The target is a PPOX class F420-dependent oxidoreductase from an Actinomycetota bacterium.

Target sequence: MKHIDEPGAVAAIENARCISLTTFKKDRTAVSTPIWFNILDGKIVVTTEAEAWKTKRIANNPQVQFATCSLRGKVTGPTFHATARVLPATELPRVMAAKKRRYFTARLIQLMPSKRDQVAIEITPVR

Starting minibinder: MNAPEILRAIYRLYEDGKISDEEFVNTLYQLKMKVKFNLSGEEKEKSVKAMDDLRQKVYELINQ

The two are predicted to dock like this:
């Protein structure tokens, strides 16, 4: 296990294209998925469907883990412990705009109508 | 736009060299997740299969 204070950790996160976000089921089973992310105001933020299983898992257990990964989902660095917080709906437009700037093809995907709301999630590494 | 139209646009960017192999396969994964949440039945299954088939072909090319 690694802490955010280790040399080079922040730079590695800033340079990575994705993170592998690990959330936990009620029975403590870990589920990891690659997810697009931004760093805004020094904090890691992601968007996902409000009704996604990862959102429900975070609502049940805000303790999460993440590691940098390639766009293909291959983990490229150490695992960090973190807490996740679903942000107020007023934050979603700002996080979505950042997502579209960093991941250009997100602009194409948004053109598909969505029946489900999205949420922004803030991920704060534990010391 | 519907899922097939978006997939064709993404594929065109890939063919034109505007996005890398890794960006293409990751983008198809992201579109697949949106399809699974927003579509159902045959339309969902056809789109998921098309995207999975394309991702697999690219993985095979990368490994050769």
């Amino acid at each position: 296990m690694k802490h955010i204070d280790e040399p080079g950790a922040v730079a590695a996160i800033e340079n990575a294209r994705c993170i592998s976000l690990t959330t936990f089921k009620k029975d403590r089973t870990a589920v990891s998925t690659p997810i697009w992310f931004n760093i805004l105001d020094g904090k890691i933020v992601v968007t996902t469907e409000a009704e996604a299983w990862k959102t429900k898992r975070i609502a049940n257990n805000p303790q999460v883990q993440f590691a940098t990964c390639s766009l293909r989902g291959k983990v490229t660095g150490p695992t960090f412990h973190a807490t996740a917080r679903v942000l107020p709906a007023t934050e979603l437009p700002r996080v979505m705009a950042a997502k579209k700037r960093r991941y250009f093809t997100a602009r194409l995907i948004q053109l598909m109508p969505s029946k489900r709301d999205q949420v922004a999630i803030e991920i704060t590494p534990v010391r | 736009m519907n899922a097939p139209e978006i997939l064709r646009a993404i594929y065109r960017l890939y063919e034109d060299g505007k996005i890398s192999d890794e960006e293409f396969v990751n983008t198809l994964y992201q579109l697949k997740m949106k399809v699974k949440f927003n579509l159902s039945g045959e339309e969902k299954e056809k789109s998921v299969k098309a995207m999975d088939d394309l991702r697999q072909k690219v993985y095979e090319l990368i490994n050769q």

All structures and binding outcomes here are computed, not measured.

## Candidate 1

With asparagine in place of the binder's Ile6, leucine in place of Lys34 and phenylalanine in place of Tyr59, the predicted interaction suffers greatly. No reliable pose emerges. Ile6 normally rests against target Leu108, Leu111 and Met112, while Lys34 hydrogen-bonds to the backbone of target Ile109 and Met112. Leucine's side chain cannot make those bonds, though no replacement can be blamed alone.

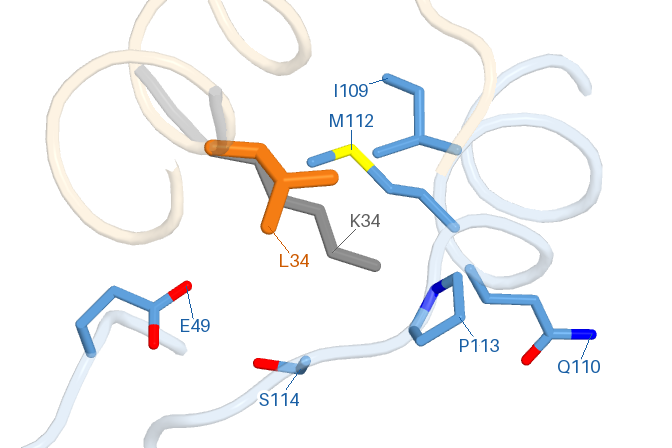
Leucine in place of Lys34, overlaid on the earlier pose near target Ile109 and Met112, with the old side chain gray, the new orange and target residues blue. Only one of the repeated predictions is pictured each time, with dashes for its possible hydrogen bonds; the text counts only contacts that most of the models share.

## Candidate 2

With aspartate in place of Asn26, predicted affinity goes up. This second-helix position keeps its hydrogen bond to target Trp36 and trades contact with target Leu71 for a salt bridge to target Arg17. Adding a complementary charge without extra bulk probably explains the gain. Asp26 is carried forward.

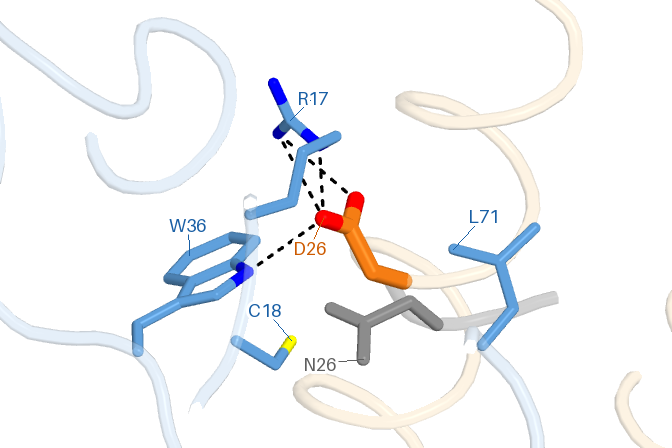
Aspartate in place of Asn26, near target Arg17, Trp36 and Leu71.

## Candidate 3

Once threonine stands in place of Glu23, tyrosine in place of Thr27 and aspartate in place of Tyr59, binding is expected to decrease sharply. The binder's placement becomes uncertain. Losing Glu23's salt bridge to target Arg17 may contribute, as may putting a large ring where Thr27 hydrogen-bonds to target Thr105.

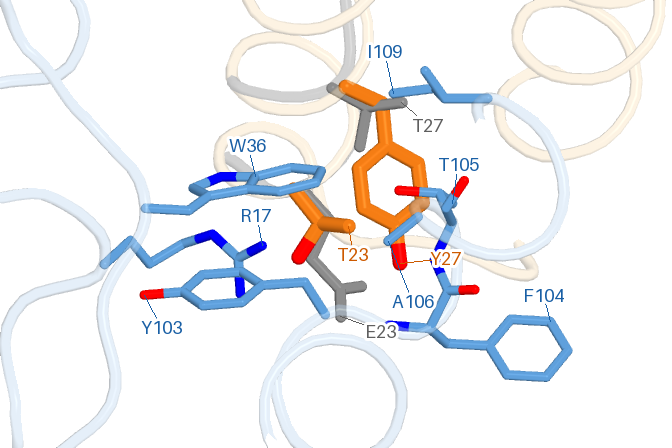
Tyrosine in place of Thr27 and threonine in place of Glu23, overlaid on the earlier pose near target Arg17 and Thr105.

## Candidate 4

Against the best design so far, phenylalanine in place of Ile6, valine in place of Lys34 and threonine in place of Tyr59 lose heavily on predicted binding. The new contacts cannot be read reliably. Valine lacks lysine's hydrogen-bonding amine, phenylalanine may crowd the patch around target Leu108, and threonine may not reach target Leu71 and Arg72.

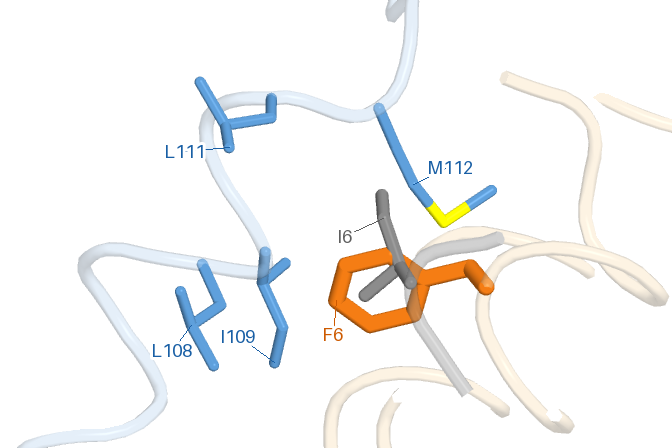
Phenylalanine in place of Ile6, near target Leu108, Leu111 and Met112.

## Candidate 5

This candidate has glutamate in place of Ile6, tryptophan in place of Tyr29 and histidine in place of Phe37. It is predicted to bind far more weakly, without a dependable pose. A charge facing the target's nonpolar Leu108 patch is one suspect, but Tyr29's packing against target Pro34 and Phe37's around target Ala52 are also at stake.

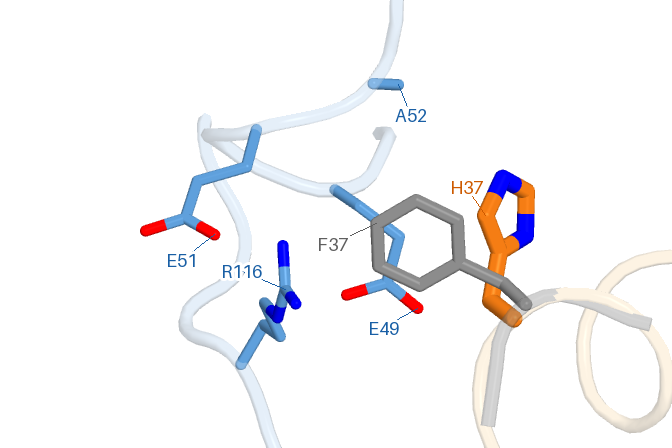
Histidine in place of Phe37, overlaid on the earlier pose near target Glu49, Glu51, Ala52 and Arg116.

## Candidate 6

With methionine in place of Ala9, isoleucine in place of Val25 and lysine in place of Arg55, the modelled interaction is essentially unaffected. Met9 only grazes target Leu108 and Leu111, Ile25 meets target Leu71 as valine does, and Lys55 makes no lasting contact. The replacements appear peripheral or conservative, and none is kept.

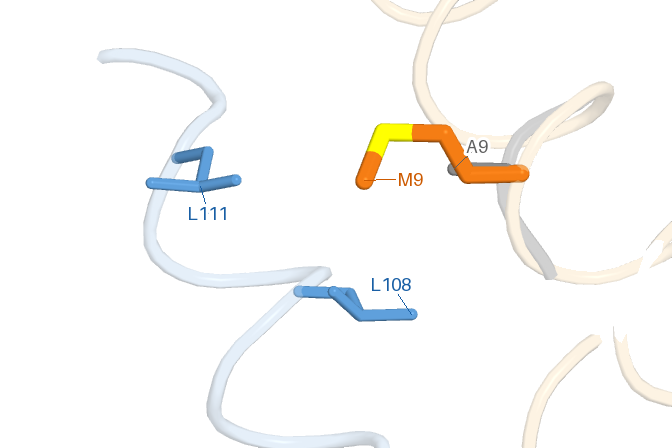
Methionine in place of Ala9, near target Leu108 and Leu111.

## Candidate 7

With lysine in place of Glu23 and methionine in place of both Leu31 and Tyr59, predicted affinity goes down steeply. No convincing complex results. Glu23 pairs with target Arg17, so reversing its charge could turn attraction into repulsion, although the methionines may contribute.

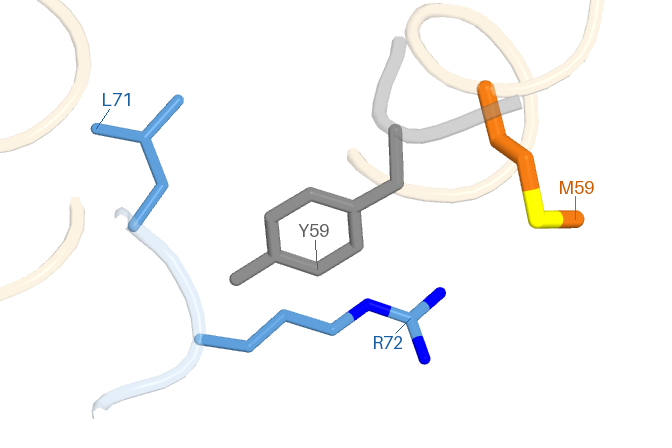
Methionine in place of Tyr59, overlaid on the earlier pose near target Leu71 and Arg72.

## Candidate 8

Once aspartate stands in place of Ala9 and methionine in place of both Leu31 and Phe37, binding is expected to decrease. Met31 adds contact with target Met112, and Met37 keeps the ring's partners while its backbone hydrogen-bonds to target Arg116. However, Asp9 has no steady partner, binder Met1 loses its backbone bond to target Leu111, and binder Val35 leaves target Met112. These losses may outweigh the gains.

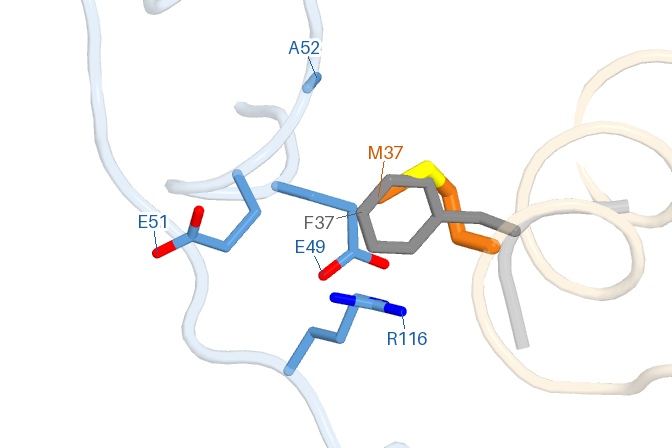
Methionine in place of Phe37, near target Glu49, Glu51, Ala52 and Arg116.

## Candidate 9

Against the best design so far, alanine in place of Ile6 loses on predicted binding. This first-helix position no longer holds target Leu108, Leu111 or Met112, and binder Ala3's new contact with that methionine apparently cannot compensate. The patch seems to need more nonpolar bulk than a methyl group supplies.

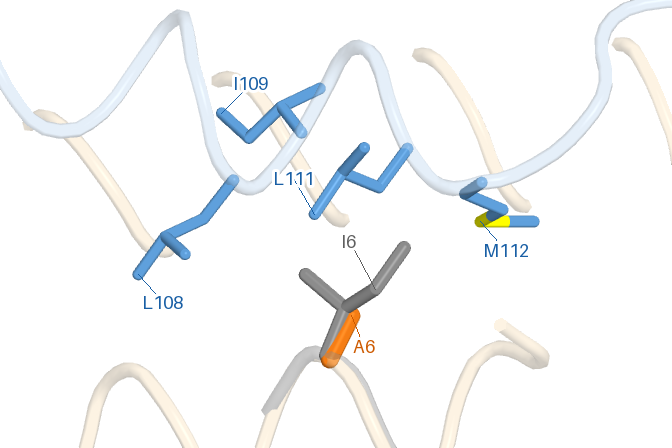
Alanine in place of Ile6, near target Leu108, Leu111 and Met112.

## Candidate 10

This candidate has serine in place of Asp26, phenylalanine in place of Lys34 and histidine in place of Asn38. It is predicted to bind far more weakly, and its pose is unresolved. Serine gives up the charge facing target Arg17, while the two rings may disrupt hydrogen bonds along the target's Ile109 to Lys115 stretch.

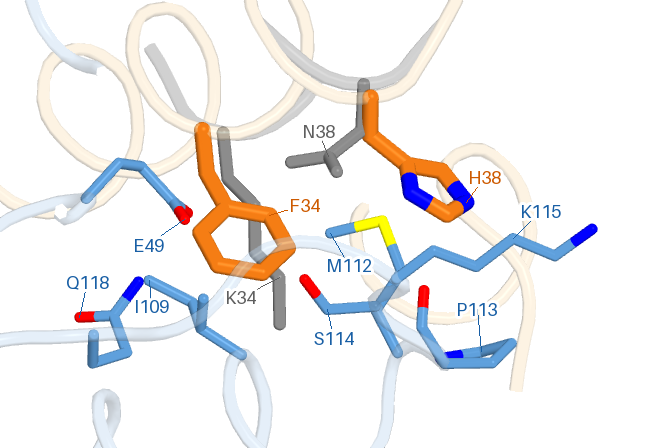
Phenylalanine in place of Lys34 and histidine in place of Asn38, near target Met112, Ser114 and Lys115.

## Candidate 11

With valine in place of Ala9, arginine in place of Glu23 and aspartate in place of Gln30, the predicted interaction suffers badly. Without a trustworthy pose, the causes are conjecture. Binder Arg23 may repel target Arg17, and a short, charged aspartate may cover target Trp36 less well than glutamine.

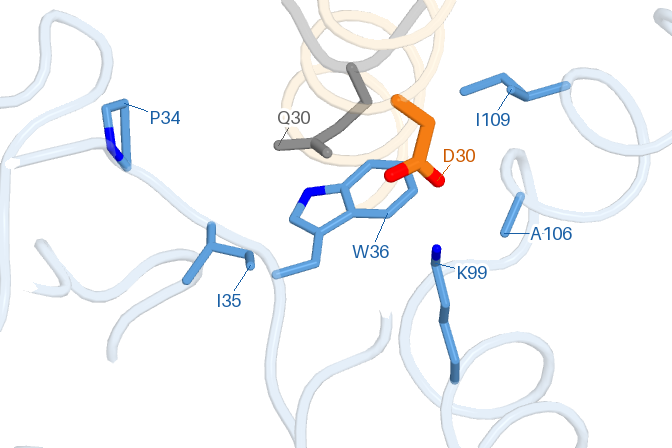
Aspartate in place of Gln30, overlaid on the earlier pose near target Pro34 and Trp36.

## Candidate 12

With glutamate in place of Arg8, leucine in place of Tyr59 and aspartate in place of Asn63, predicted affinity goes up. On the third helix, previously unengaged position 63 forms a salt bridge with target Arg72. Leu59 preserves packing against target Leu71 and Arg72, and binder Arg55 takes over tyrosine's hydrogen bond to the target's Leu71 backbone. Glu8 makes no steady contact. The bridge plausibly helps, but its share is not isolated. All three replacements are carried forward.

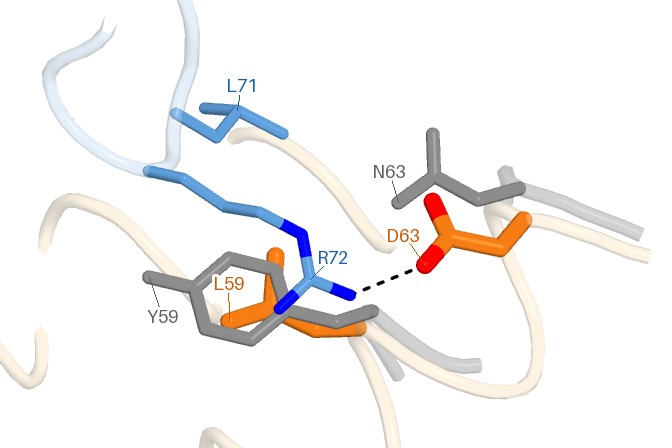
Leucine in place of Tyr59 and aspartate in place of Asn63, near target Leu71 and Arg72.

## Candidate 13

Once phenylalanine stands in place of Met1, glutamine in place of Asn38 and asparagine in place of Asp63, binding is expected to decrease greatly. The binder cannot be placed reliably. Neutral Asn63 forfeits the bridge to target Arg72, the longer Gln38 may misalign a hydrogen bond to target Ser114, and Phe1 may sit differently against target Leu111.

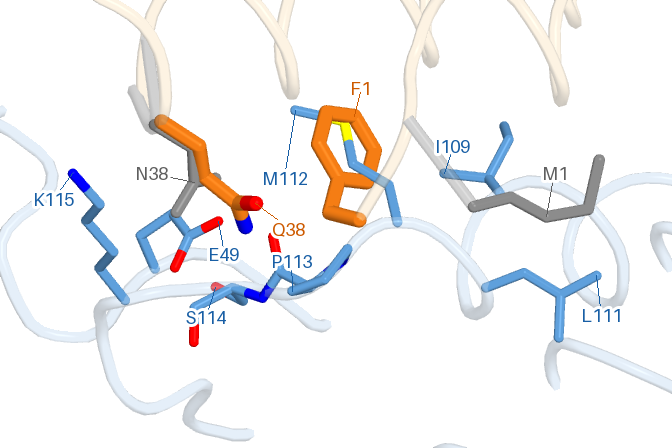
Glutamine in place of Asn38 and phenylalanine in place of Met1, overlaid on the earlier pose near target Leu111 and Ser114.

## Candidate 14

Against the best design so far, tyrosine in place of Gln30, valine in place of Leu31 and methionine in place of Asn38 lose heavily on predicted binding. The pose is uncertain. Methionine cannot reproduce asparagine's hydrogen bonds to target Ser114 and Lys115, and valine may fall short of target Ile109. Tyrosine's own effect is unknown.

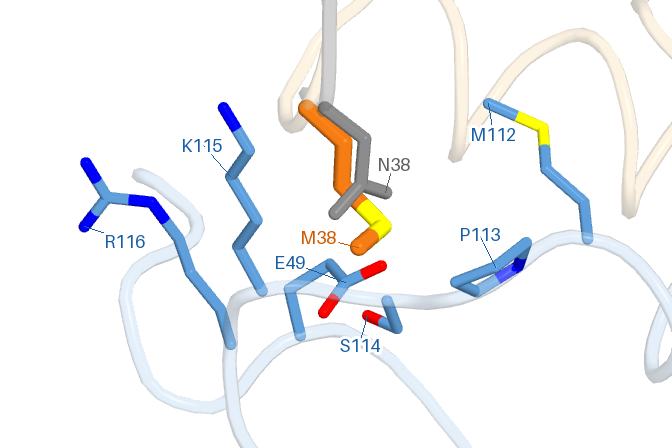
Methionine in place of Asn38, overlaid on the earlier pose near target Ser114 and Lys115.

## Candidate 15

This candidate has glutamate in place of Leu59 and is predicted to bind more weakly. Glu59 gains a salt bridge to target Arg72 but leaves target Leu71. Hydrogen bonds from binder Arg55 to target Leu71 and from binder Asp26 to target Trp36 also disappear. The extra charge pair apparently does not repay these losses.

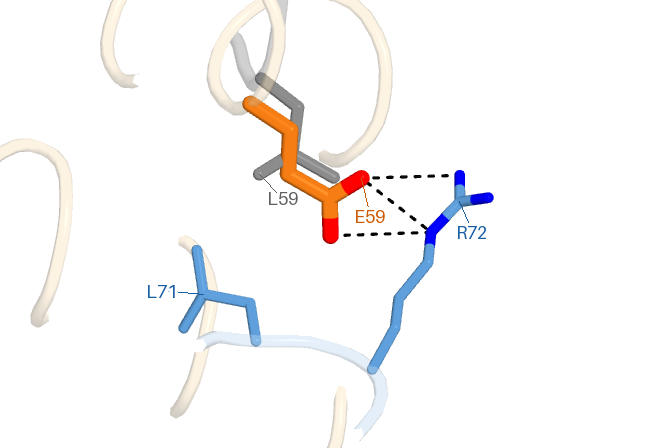
Glutamate in place of Leu59, near target Leu71 and Arg72.

## Candidate 16

With isoleucine in place of Leu7, phenylalanine in place of Gln30 and glutamate in place of Gln56, the predicted interaction benefits. Where Gln30 meets only target Trp36, Phe30 also covers target Cys18, Pro34 and Ile35, a largely nonpolar surface suited to a ring. Glu56 turns a glancing contact with target Arg72 into a salt bridge, while Ile7 stays off the interface. Either gain may be responsible, even though binder Leu59 loses contact with target Leu71. All three replacements are carried forward.

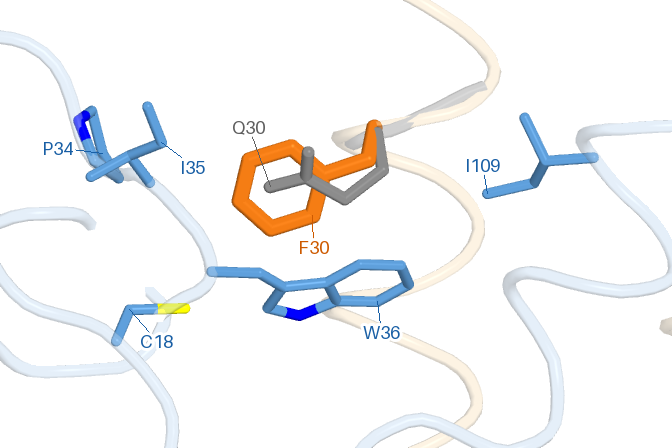
Phenylalanine in place of Gln30, near target Cys18, Pro34, Ile35 and Trp36.

## Candidate 17

With serine in place of Glu22, predicted affinity holds about steady. Both side chains lie against target Leu71, suggesting that this contact needs neither glutamate's length nor its charge. Glu22 stays.

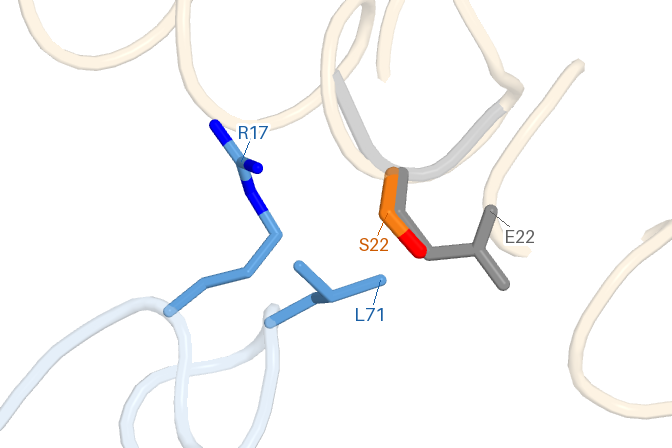
Serine in place of Glu22, near target Arg17 and Leu71.

## Candidate 18

Once threonine stands in place of Ile6, histidine in place of Thr27 and methionine in place of Lys34, binding is expected to decrease sharply. No credible pose is available. Thr6 offers less nonpolar surface, His27 may crowd target Thr105, and Met34 lacks the amine that bonds to the target backbone. Any of these could contribute.

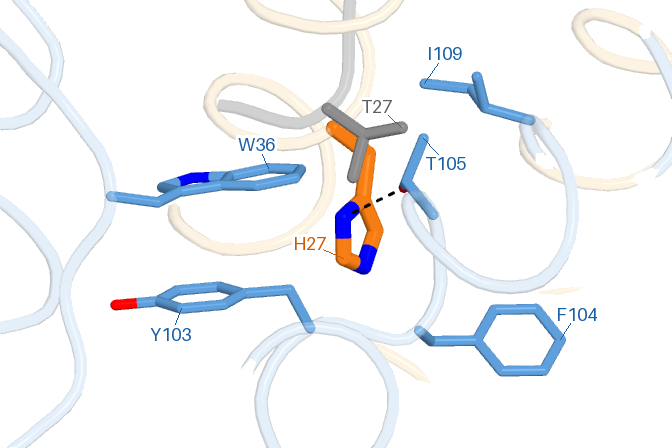
Histidine in place of Thr27, near target Trp36, Thr105 and Ile109.

## What this target wants

Candidate 16 is the best design overall and is predicted to bind far better than the start, with a confidently modelled interface.

Final sequence: MNAPEIIEAIYRLYEDGKISDEEFVDTLYFLKMKVKFNLSGEEKEKSVKAMDDLREKVLELIDQ

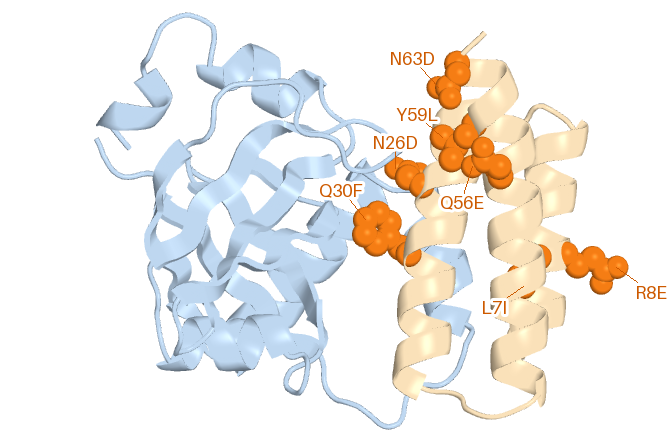
The final complex, with the target pale blue, the binder pale orange and side chains that differ from the start as orange spheres.

The predictions favor acidic binder residues facing the target's arginines: Asp26 for target Arg17, and Glu56 and Asp63 for target Arg72. Placement matters, since leucine outperforms glutamate at binder position 59. They also favor nonpolar cover, with binder Ile6 against target Leu108, Leu111 and Met112, and binder Phe30 across target Pro34 to Trp36. Single replacements support the choices at positions 6, 26 and 59, whereas those at 30, 56 and 63 rest on combinations.

More tentatively, the predictions favor keeping binder Phe37 beside target Ala52, the small Thr27 beside target Thr105, and the hydrogen-bonding Lys34 and Asn38 along the target's Ile109 to Ser114 stretch. They argue against a small or polar residue at binder position 6, positive charge at 23, rings at 27 and nonpolar side chains at 34, although only alanine at 6 is tested alone among these.